# Mutating a helical minibinder against a DUF4829 domain-containing protein

The target was a bacterial DUF4829 domain-containing protein, possibly represented here by a single domain. Its binding site spanned a helix, neighbouring strands and nearby loops.

Target sequence: MEKEIQKNLVIDYGTSSIYTKDDMDEAIDVIKKQFSSFEGCELHSLSYTSDDACNNEDNIAWMNELEEANDNKESFTQCISFDSSFRSPKNGGGAWNANEEYTWSWWLARSEGGTWKLMTWGY

Starting binder, 87 residues: MLEKIREIRKLAREIVKKYKEDPEKKEEAKVVLANAHFPVNLRLKGFSVDEIVEKIKKFIEQGSPVKLSSEIMDIFINIIKEVLKEN

Co-folded model of the target and the binder:
């Protein structure tokens, strides 16, 4: 399953002054792990958004607000996001319309130098 | 677009604050906060407000581990309609 997704997956790293390719690959691995639970879906692309679109004060505050509501003490300092495209199963099932192309965003947060935590995903 | 995302997240934050001492409703409010910007993204793709409301209901019903009570879902729908009423 992982190899099949990787074989057909186009990754667009964009341009970043904040994140290295290794930083992005670590975040992408987290996304791929969560995507593997989407039974029958085929991931087609992941594209880095941009430094300004993801790593700003509003989004970092948003990530920390989500974490605080879980009574966690983590204080995130960085936010990263990717846009995805993927195909739902031919016959649908569960949460999916049949054979539809979805475009969802994926949001992760960390303290600088730490591991990425997947915070939310969807439209 | 960015202004509307800030506005709808601000409203979602107020829901989290309102239910801070109600663990079940607080968990539901977190779902609203995590998903608050989806309606704005869908509006930018050209969907009508009615279509957006139906897509959000389906997304939460089928994809969220936390179900929203009718109270919280109605609040979220009202926020969506208020923020997106400009067309």
């Amino acid at each position: 399953m992982e190899k099949e997704i990787q074989k057909n997956l186009v990754i667009d790293y964009g341009t970043s002054s904040i994140y290295t390719k290794d930083d992005m690959d670590e975040a992408i691995d987290v996304i791929k792990k969560q995507f593997s639970s989407f039974e029958g879906c085929e991931l087609h692309s992941l594209s880095y958004t941009s430094d300004d679109a993801c790593n700003n004060e509003d989004n970092i505050a948003w990530m920390n607000e989500l974490e605080e509501a879980n009574d966690n003490k983590e204080s995130f300092t960085q936010c990263i996001s990717f846009d995805s495209s993927f195909r739902s199963p031919k016959n649908g099932g569960g949460a999916w319309n049949a054979n539809e192309e979805y475009t969802w965003s994926w949001w992760l947060a960390r303290s600088e130098g730490g591991t990425w935590k997947l915070m939310t995903w969807g439209y | 677009m960015l202004e509307k995302i800030r506005e709808i997240r601000k409203l979602a934050r107020e829901i989290v604050k309102k239910y801070k001492e109600d663990p079940e409703k607080k968990e539901e409010a977190k779902v609203v906060l995590a998903n608050a910007h989806f309606p704005v993204n869908l509006r930018l793709k050209g969907f009508s407000v009615d279509e957006i409301v139906e897509k959000i209901k389906k997304f939460i019903e089928q994809g969220s581990p936390v179900k929203l009570s009718s109270e919280i879902m109605d609040i979220f729908i009202n926020i969506i309609k208020e923020v997106l009423k400009e067309n």

On the target, the helix presented acidic D58 and E65 alongside W62, L66 and N70. The strands supplied W104, W107 and M119 through G122, and the loops added G94 through N97 and Y123.

All structures were computed, and every effect on binding was a prediction from the modelled interface rather than a measurement. Each round placed a mutation in the baseline, the best binder up to that point.

## Round 1: F59->Y

F59->Y appeared detrimental to predicted binding and was dropped. In binder helix 3, F59 had packed against target W104, G122 and Y123. Tyrosine kept that packing and added a hydrogen bond to the target's W121 backbone, so the contacts did not explain the decline.

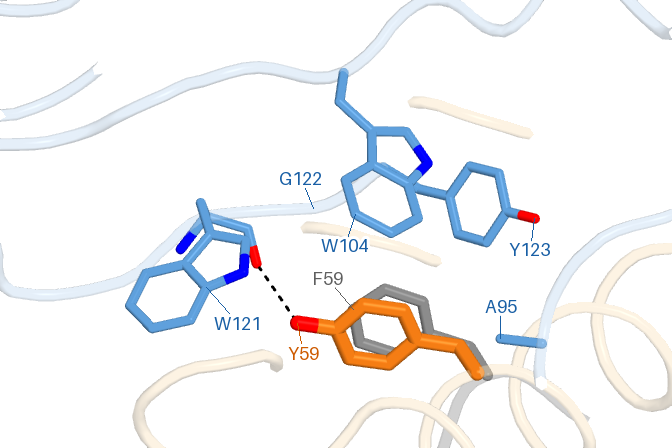
F59->Y near target W104, W121, G122 and Y123, with the old side chain in gray, the new one in orange and target residues in blue. Throughout, dashed lines are the polar contacts of just the one model drawn; the text counts only contacts that most of the models share.

## Round 2: A34->Y

Introducing A34->Y raised the binder's predicted affinity, and the mutation entered the baseline. In helix 2, alanine had touched target L66 and made a backbone hydrogen bond to T120. Tyrosine preserved these contacts, extended the packing to target M119 and T120, and hydrogen-bonded to N70. Its ring probably filled space that alanine left empty, while its hydroxyl suited the polar edge of the patch.

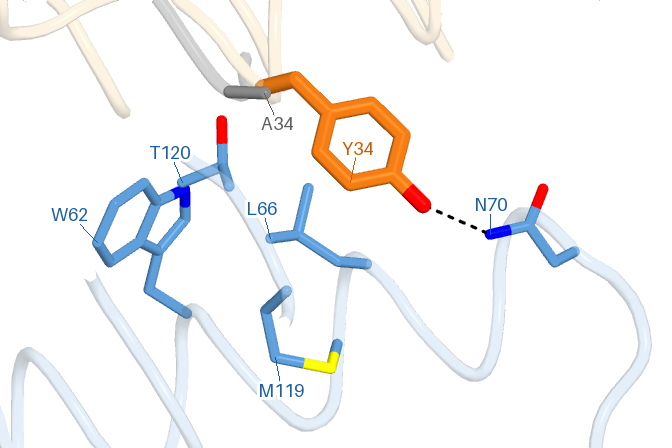
A34->Y beside target L66, N70, M119 and T120.

## Round 3: K58->D

The modelled K58->D variant seemed no different as a binder and was not kept. In helix 3, lysine had rested against target A95 and hydrogen-bonded to N97, whereas the shorter aspartate made no lasting contact. These loop contacts apparently contributed little.

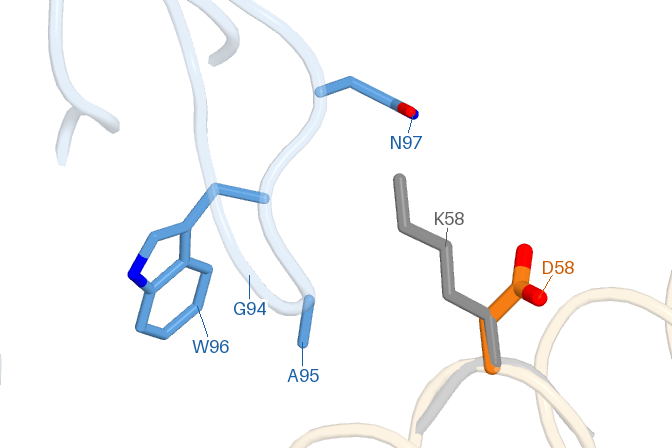
K58->D near target G94, A95, W96 and N97.

## Round 4: L42->F

Our model suggested that L42->F greatly hindered recognition of the target, so leucine stayed. Both side chains packed against target Y123 from helix 2. Elsewhere, contacts shifted both ways, with binder Y34 losing target M119 and binder R9 gaining a salt bridge to target E65. The rigid ring may have fitted less well than leucine, though the contacts left the size of the penalty unexplained.

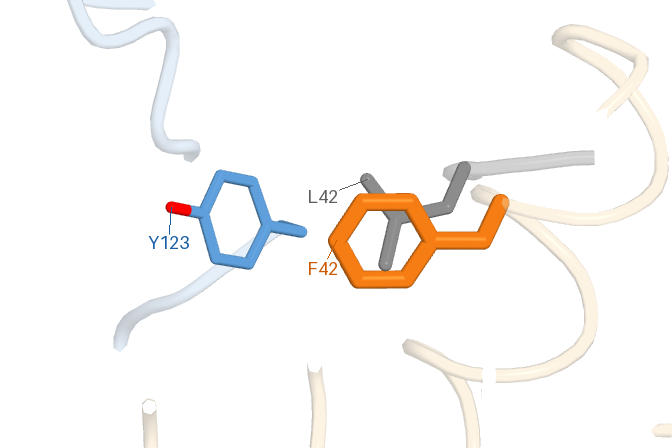
L42->F beside target Y123.

## Round 5: H37->Y

With H37->Y in place, the target was predicted to be held more tightly, and the mutation was carried forward. Histidine and tyrosine both lay against target W62 and W107 from helix 2, and binder L33 now regained packing on target W62. The larger ring plausibly covered the tryptophans better.

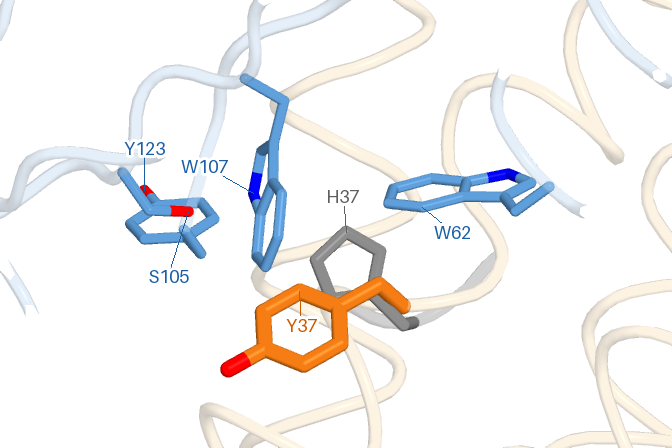
H37->Y near target W62 and W107.

## Round 6: F59->K

F59->K appeared beneficial to predicted binding and joined A34->Y/H37->Y in the baseline. Lysine retained phenylalanine's packing on target W104, G122 and Y123 and added a hydrogen bond to the W121 backbone. Farther away, binder R9 formed salt bridges with target D58 and E65. Tyrosine had also bonded to W121 without benefit, so lysine's slender, flexible chain was a likelier advantage than that bond alone.

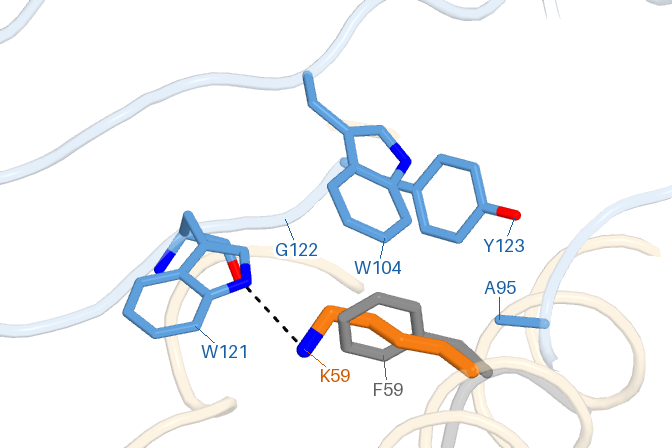
F59->K among target W104, W121, G122 and Y123.

## Round 7: Y37->H

Reintroducing histidine with Y37->H lowered predicted affinity, so tyrosine was retained. The smaller ring still touched target W62 but lost W107, and binder L33 lost its backbone hydrogen bond to target W62. Histidine had reached W107 in an earlier baseline yet fared worse there too, suggesting that overall fit mattered more than that particular contact.

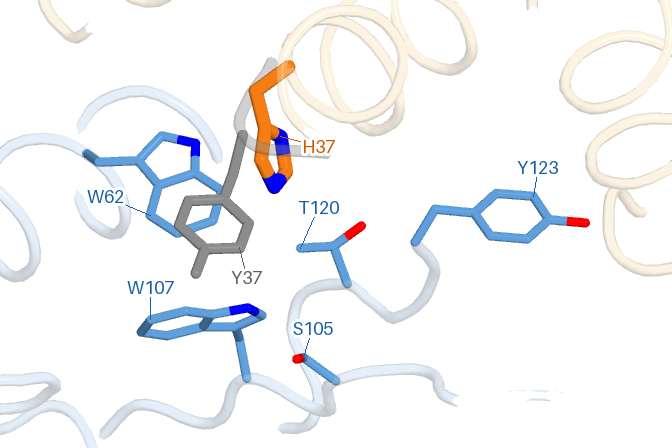
Y37->H near target W62 and W107.

## Round 8: R6->E

The R6->E variant, modelled with the target, seemed a much weaker binder and was discarded. In helix 1, arginine had formed a salt bridge with target D58. Glutamate had no steady partner, and binder R9 also lost its bridges to target D58 and E65. Negative charge facing this acidic helix probably unsettled the neighbouring interactions.

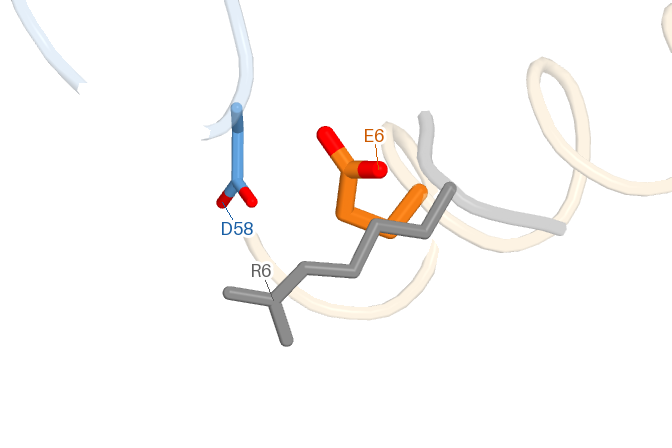
R6->E opposite target D58.

## Round 9: K59->M

Our model suggested that K59->M left recognition essentially unchanged, and lysine remained. Methionine kept the packing on target W104, G122 and Y123 but gave up the hydrogen bond to W121. Binder G63 picked up a backbone hydrogen bond to that residue, and binder Q62 reached target Y102 and W104. Positive charge thus seemed dispensable here, given a similarly slim chain and perhaps some compensation nearby.

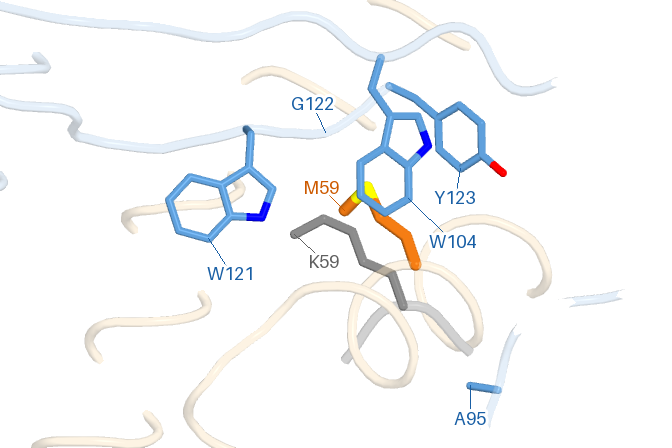
K59->M among target W104, W121, G122 and Y123.

## Round 10: R9->V

Adopting R9->V was expected to leave the target far more weakly held, so it was rejected. From helix 1, arginine had made salt bridges with target D58 and E65, hydrogen-bonded to the D58 backbone and packed against W62. Valine kept only the W62 packing, which apparently could not replace the long side chain's polar interactions.

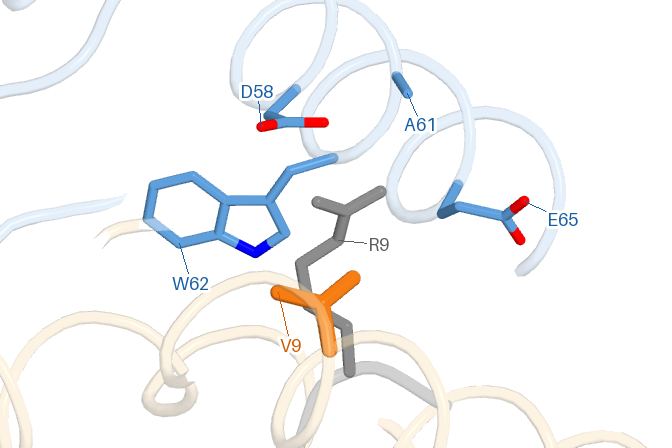
R9->V near target D58, W62 and E65.

## Round 11: R9->E

R9->E appeared strongly detrimental to predicted binding and was not kept. Glutamate hydrogen-bonded to target W62 but lost arginine's salt bridges and placed a like charge near target E65. Repulsion may have contributed, although neutral valine had also fared badly, making the loss of arginine the likely common cause.

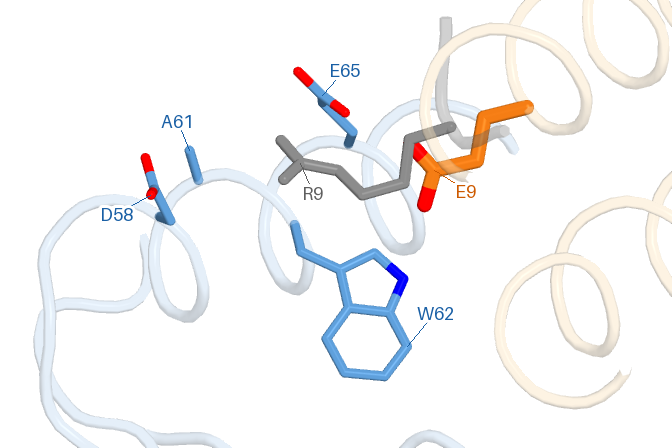
R9->E near target D58, W62 and E65.

## Round 12: R13->D

Introducing R13->D lowered predicted affinity, and the baseline stood. Farther along helix 1, arginine had both packed against target E65 and formed a salt bridge with it. Aspartate made no persistent contact, and binder R9 lost its bridge to target D58. A short acidic side chain seemed poorly matched to this acidic surface.

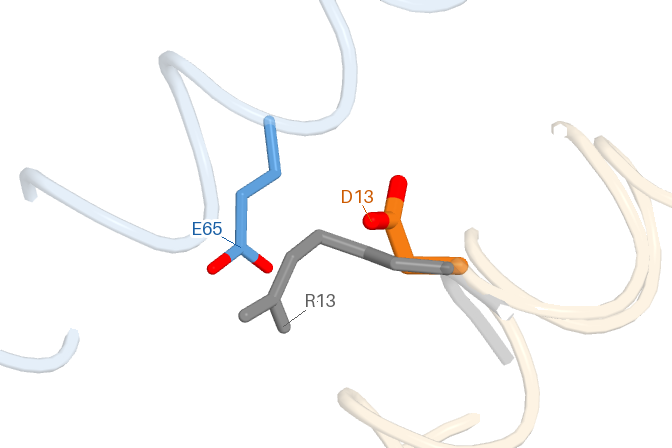
R13->D opposite target E65.

## Round 13: K55->Y

The modelled K55->Y variant seemed a weaker binder and was set aside. Lysine and tyrosine both packed against target Y123 from helix 3. Binder K58 lost its contact with target A95, while binder Q62 gained a hydrogen bond to the target's W96 backbone. These small shifts offered no clear explanation.

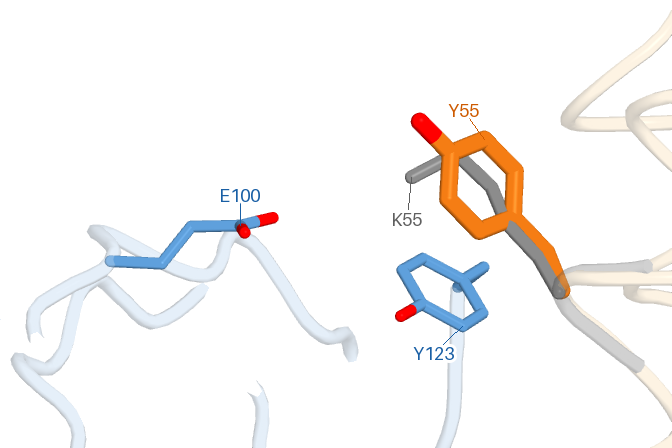
K55->Y near target E100 and Y123.

## Round 14: R9->P

Our model suggested that R9->P severely hindered recognition, so arginine stayed. Proline kept none of arginine's contacts with target D58, W62 and E65, and binder Y37 lost target W107. Proline can also distort a helix, but the valine and glutamate results implied that removing arginine was damaging enough.

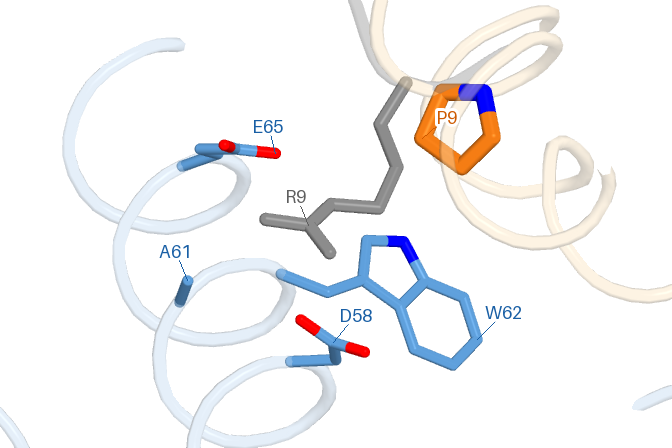
R9->P near target D58, W62 and E65.

## Round 15: K59->Y

With K59->Y, the target was predicted to be held far more weakly, and the mutation was dropped. Tyrosine maintained the hydrogen bond to the target's W121 backbone and the packing on W104 and Y123, but lost G122. Since it had also done poorly in round 1 while touching G122, the bulky ring and its hydroxyl seemed the likelier problem.

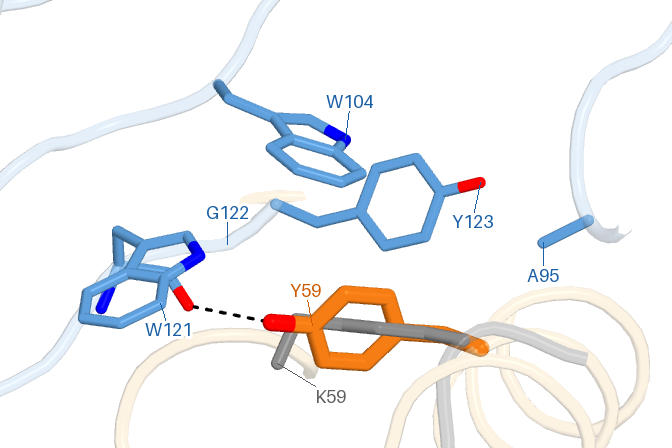
K59->Y among target W104, W121, G122 and Y123.

## Round 16: K45->E

K45->E appeared detrimental to predicted binding and was not adopted. In helix 2, lysine had only grazed target T103, and glutamate made no stable contact. So marginal a loss explained little, though added negative charge may have been unfavorable near a target rich in acidic residues.

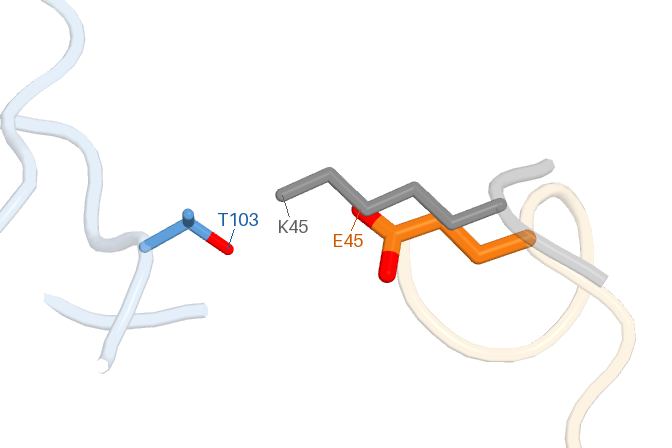
K45->E near target T103.

## Round 17: L42->I

Introducing L42->I sharply lowered predicted affinity, so leucine was retained. Isoleucine still packed against target Y123, but binder L33 lost target E65 and binder K58 lost target A95. New hydrogen bonds from binder K45 to target T103 did not rescue it. Together with phenylalanine, this suggested a need for leucine's particular shape, which the contacts alone did not reveal.

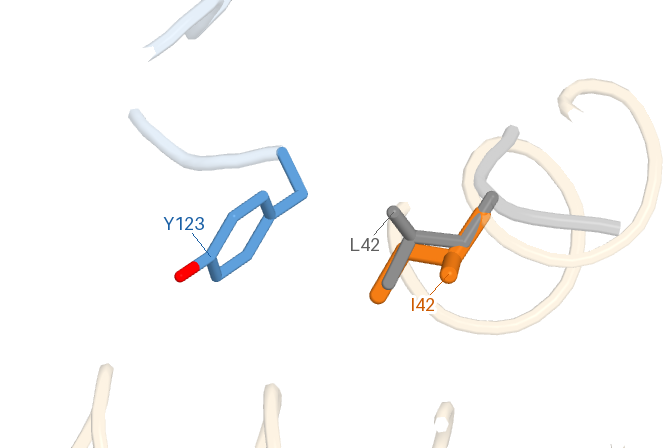
L42->I beside target Y123.

## Round 18: K59->R

The K59->R variant, modelled in complex, seemed a weaker binder and was not kept. Arginine retained the hydrogen bond to the target's W121 backbone and the packing on W104 and Y123, but packed on W121 in place of G122. Binder R9 also lost its bridge to target D58. The broad guanidinium group possibly fitted less well than the narrow ends of lysine and methionine.

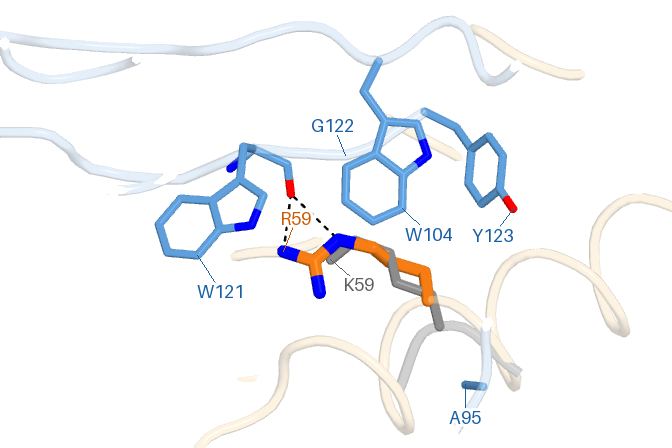
K59->R among target W104, W121, G122 and Y123.

## The resulting binder

The best design carried A34->Y/H37->Y/F59->K. It was predicted to bind far better than the starting design, with a confidently modelled interface.

Final sequence: MLEKIREIRKLAREIVKKYKEDPEKKEEAKVVLYNAYFPVNLRLKGFSVDEIVEKIKKKIEQGSPVKLSSEIMDIFINIIKEVLKEN

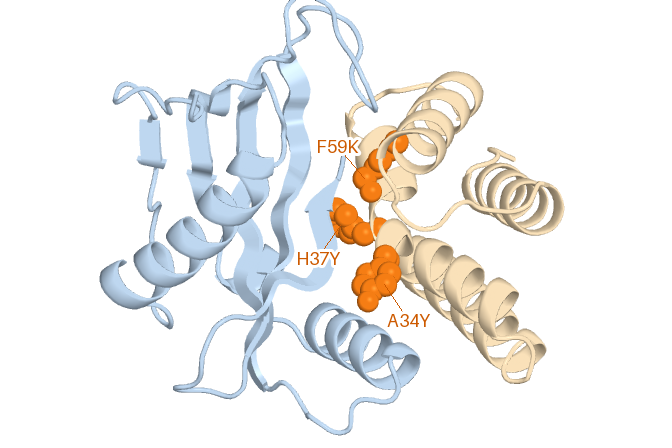
The whole final complex, with the target in pale blue, the binder in pale orange and the side chains changed by A34->Y/H37->Y/F59->K as orange spheres.

## What this target wants from a binder

In binder helix 1, the predictions favored arginines at positions 6, 9 and 13, facing target D58 and E65. Acidic replacements were unfavorable at each, and position 9 also tolerated neither valine nor proline.

In helix 2, they favored tyrosine at 34, against target L66, N70 and T120, and at 37, against target W62 and W107. Position 42 called for leucine beside target Y123, with phenylalanine and isoleucine both to be avoided, and position 45 preferred lysine to glutamate. Binder L33 and F38 also packed into the interface but were never varied.

In helix 3, the predictions favored a slim, flexible lysine or methionine at 59, against target W104, G122 and Y123, over an aromatic ring or arginine. Position 55 preferred lysine to tyrosine, while 58 tolerated aspartate. An extra hydrogen bond was no guarantee of stronger predicted binding, which seemed to depend more on matching charge along the target's acidic helix and shape around its aromatic residues.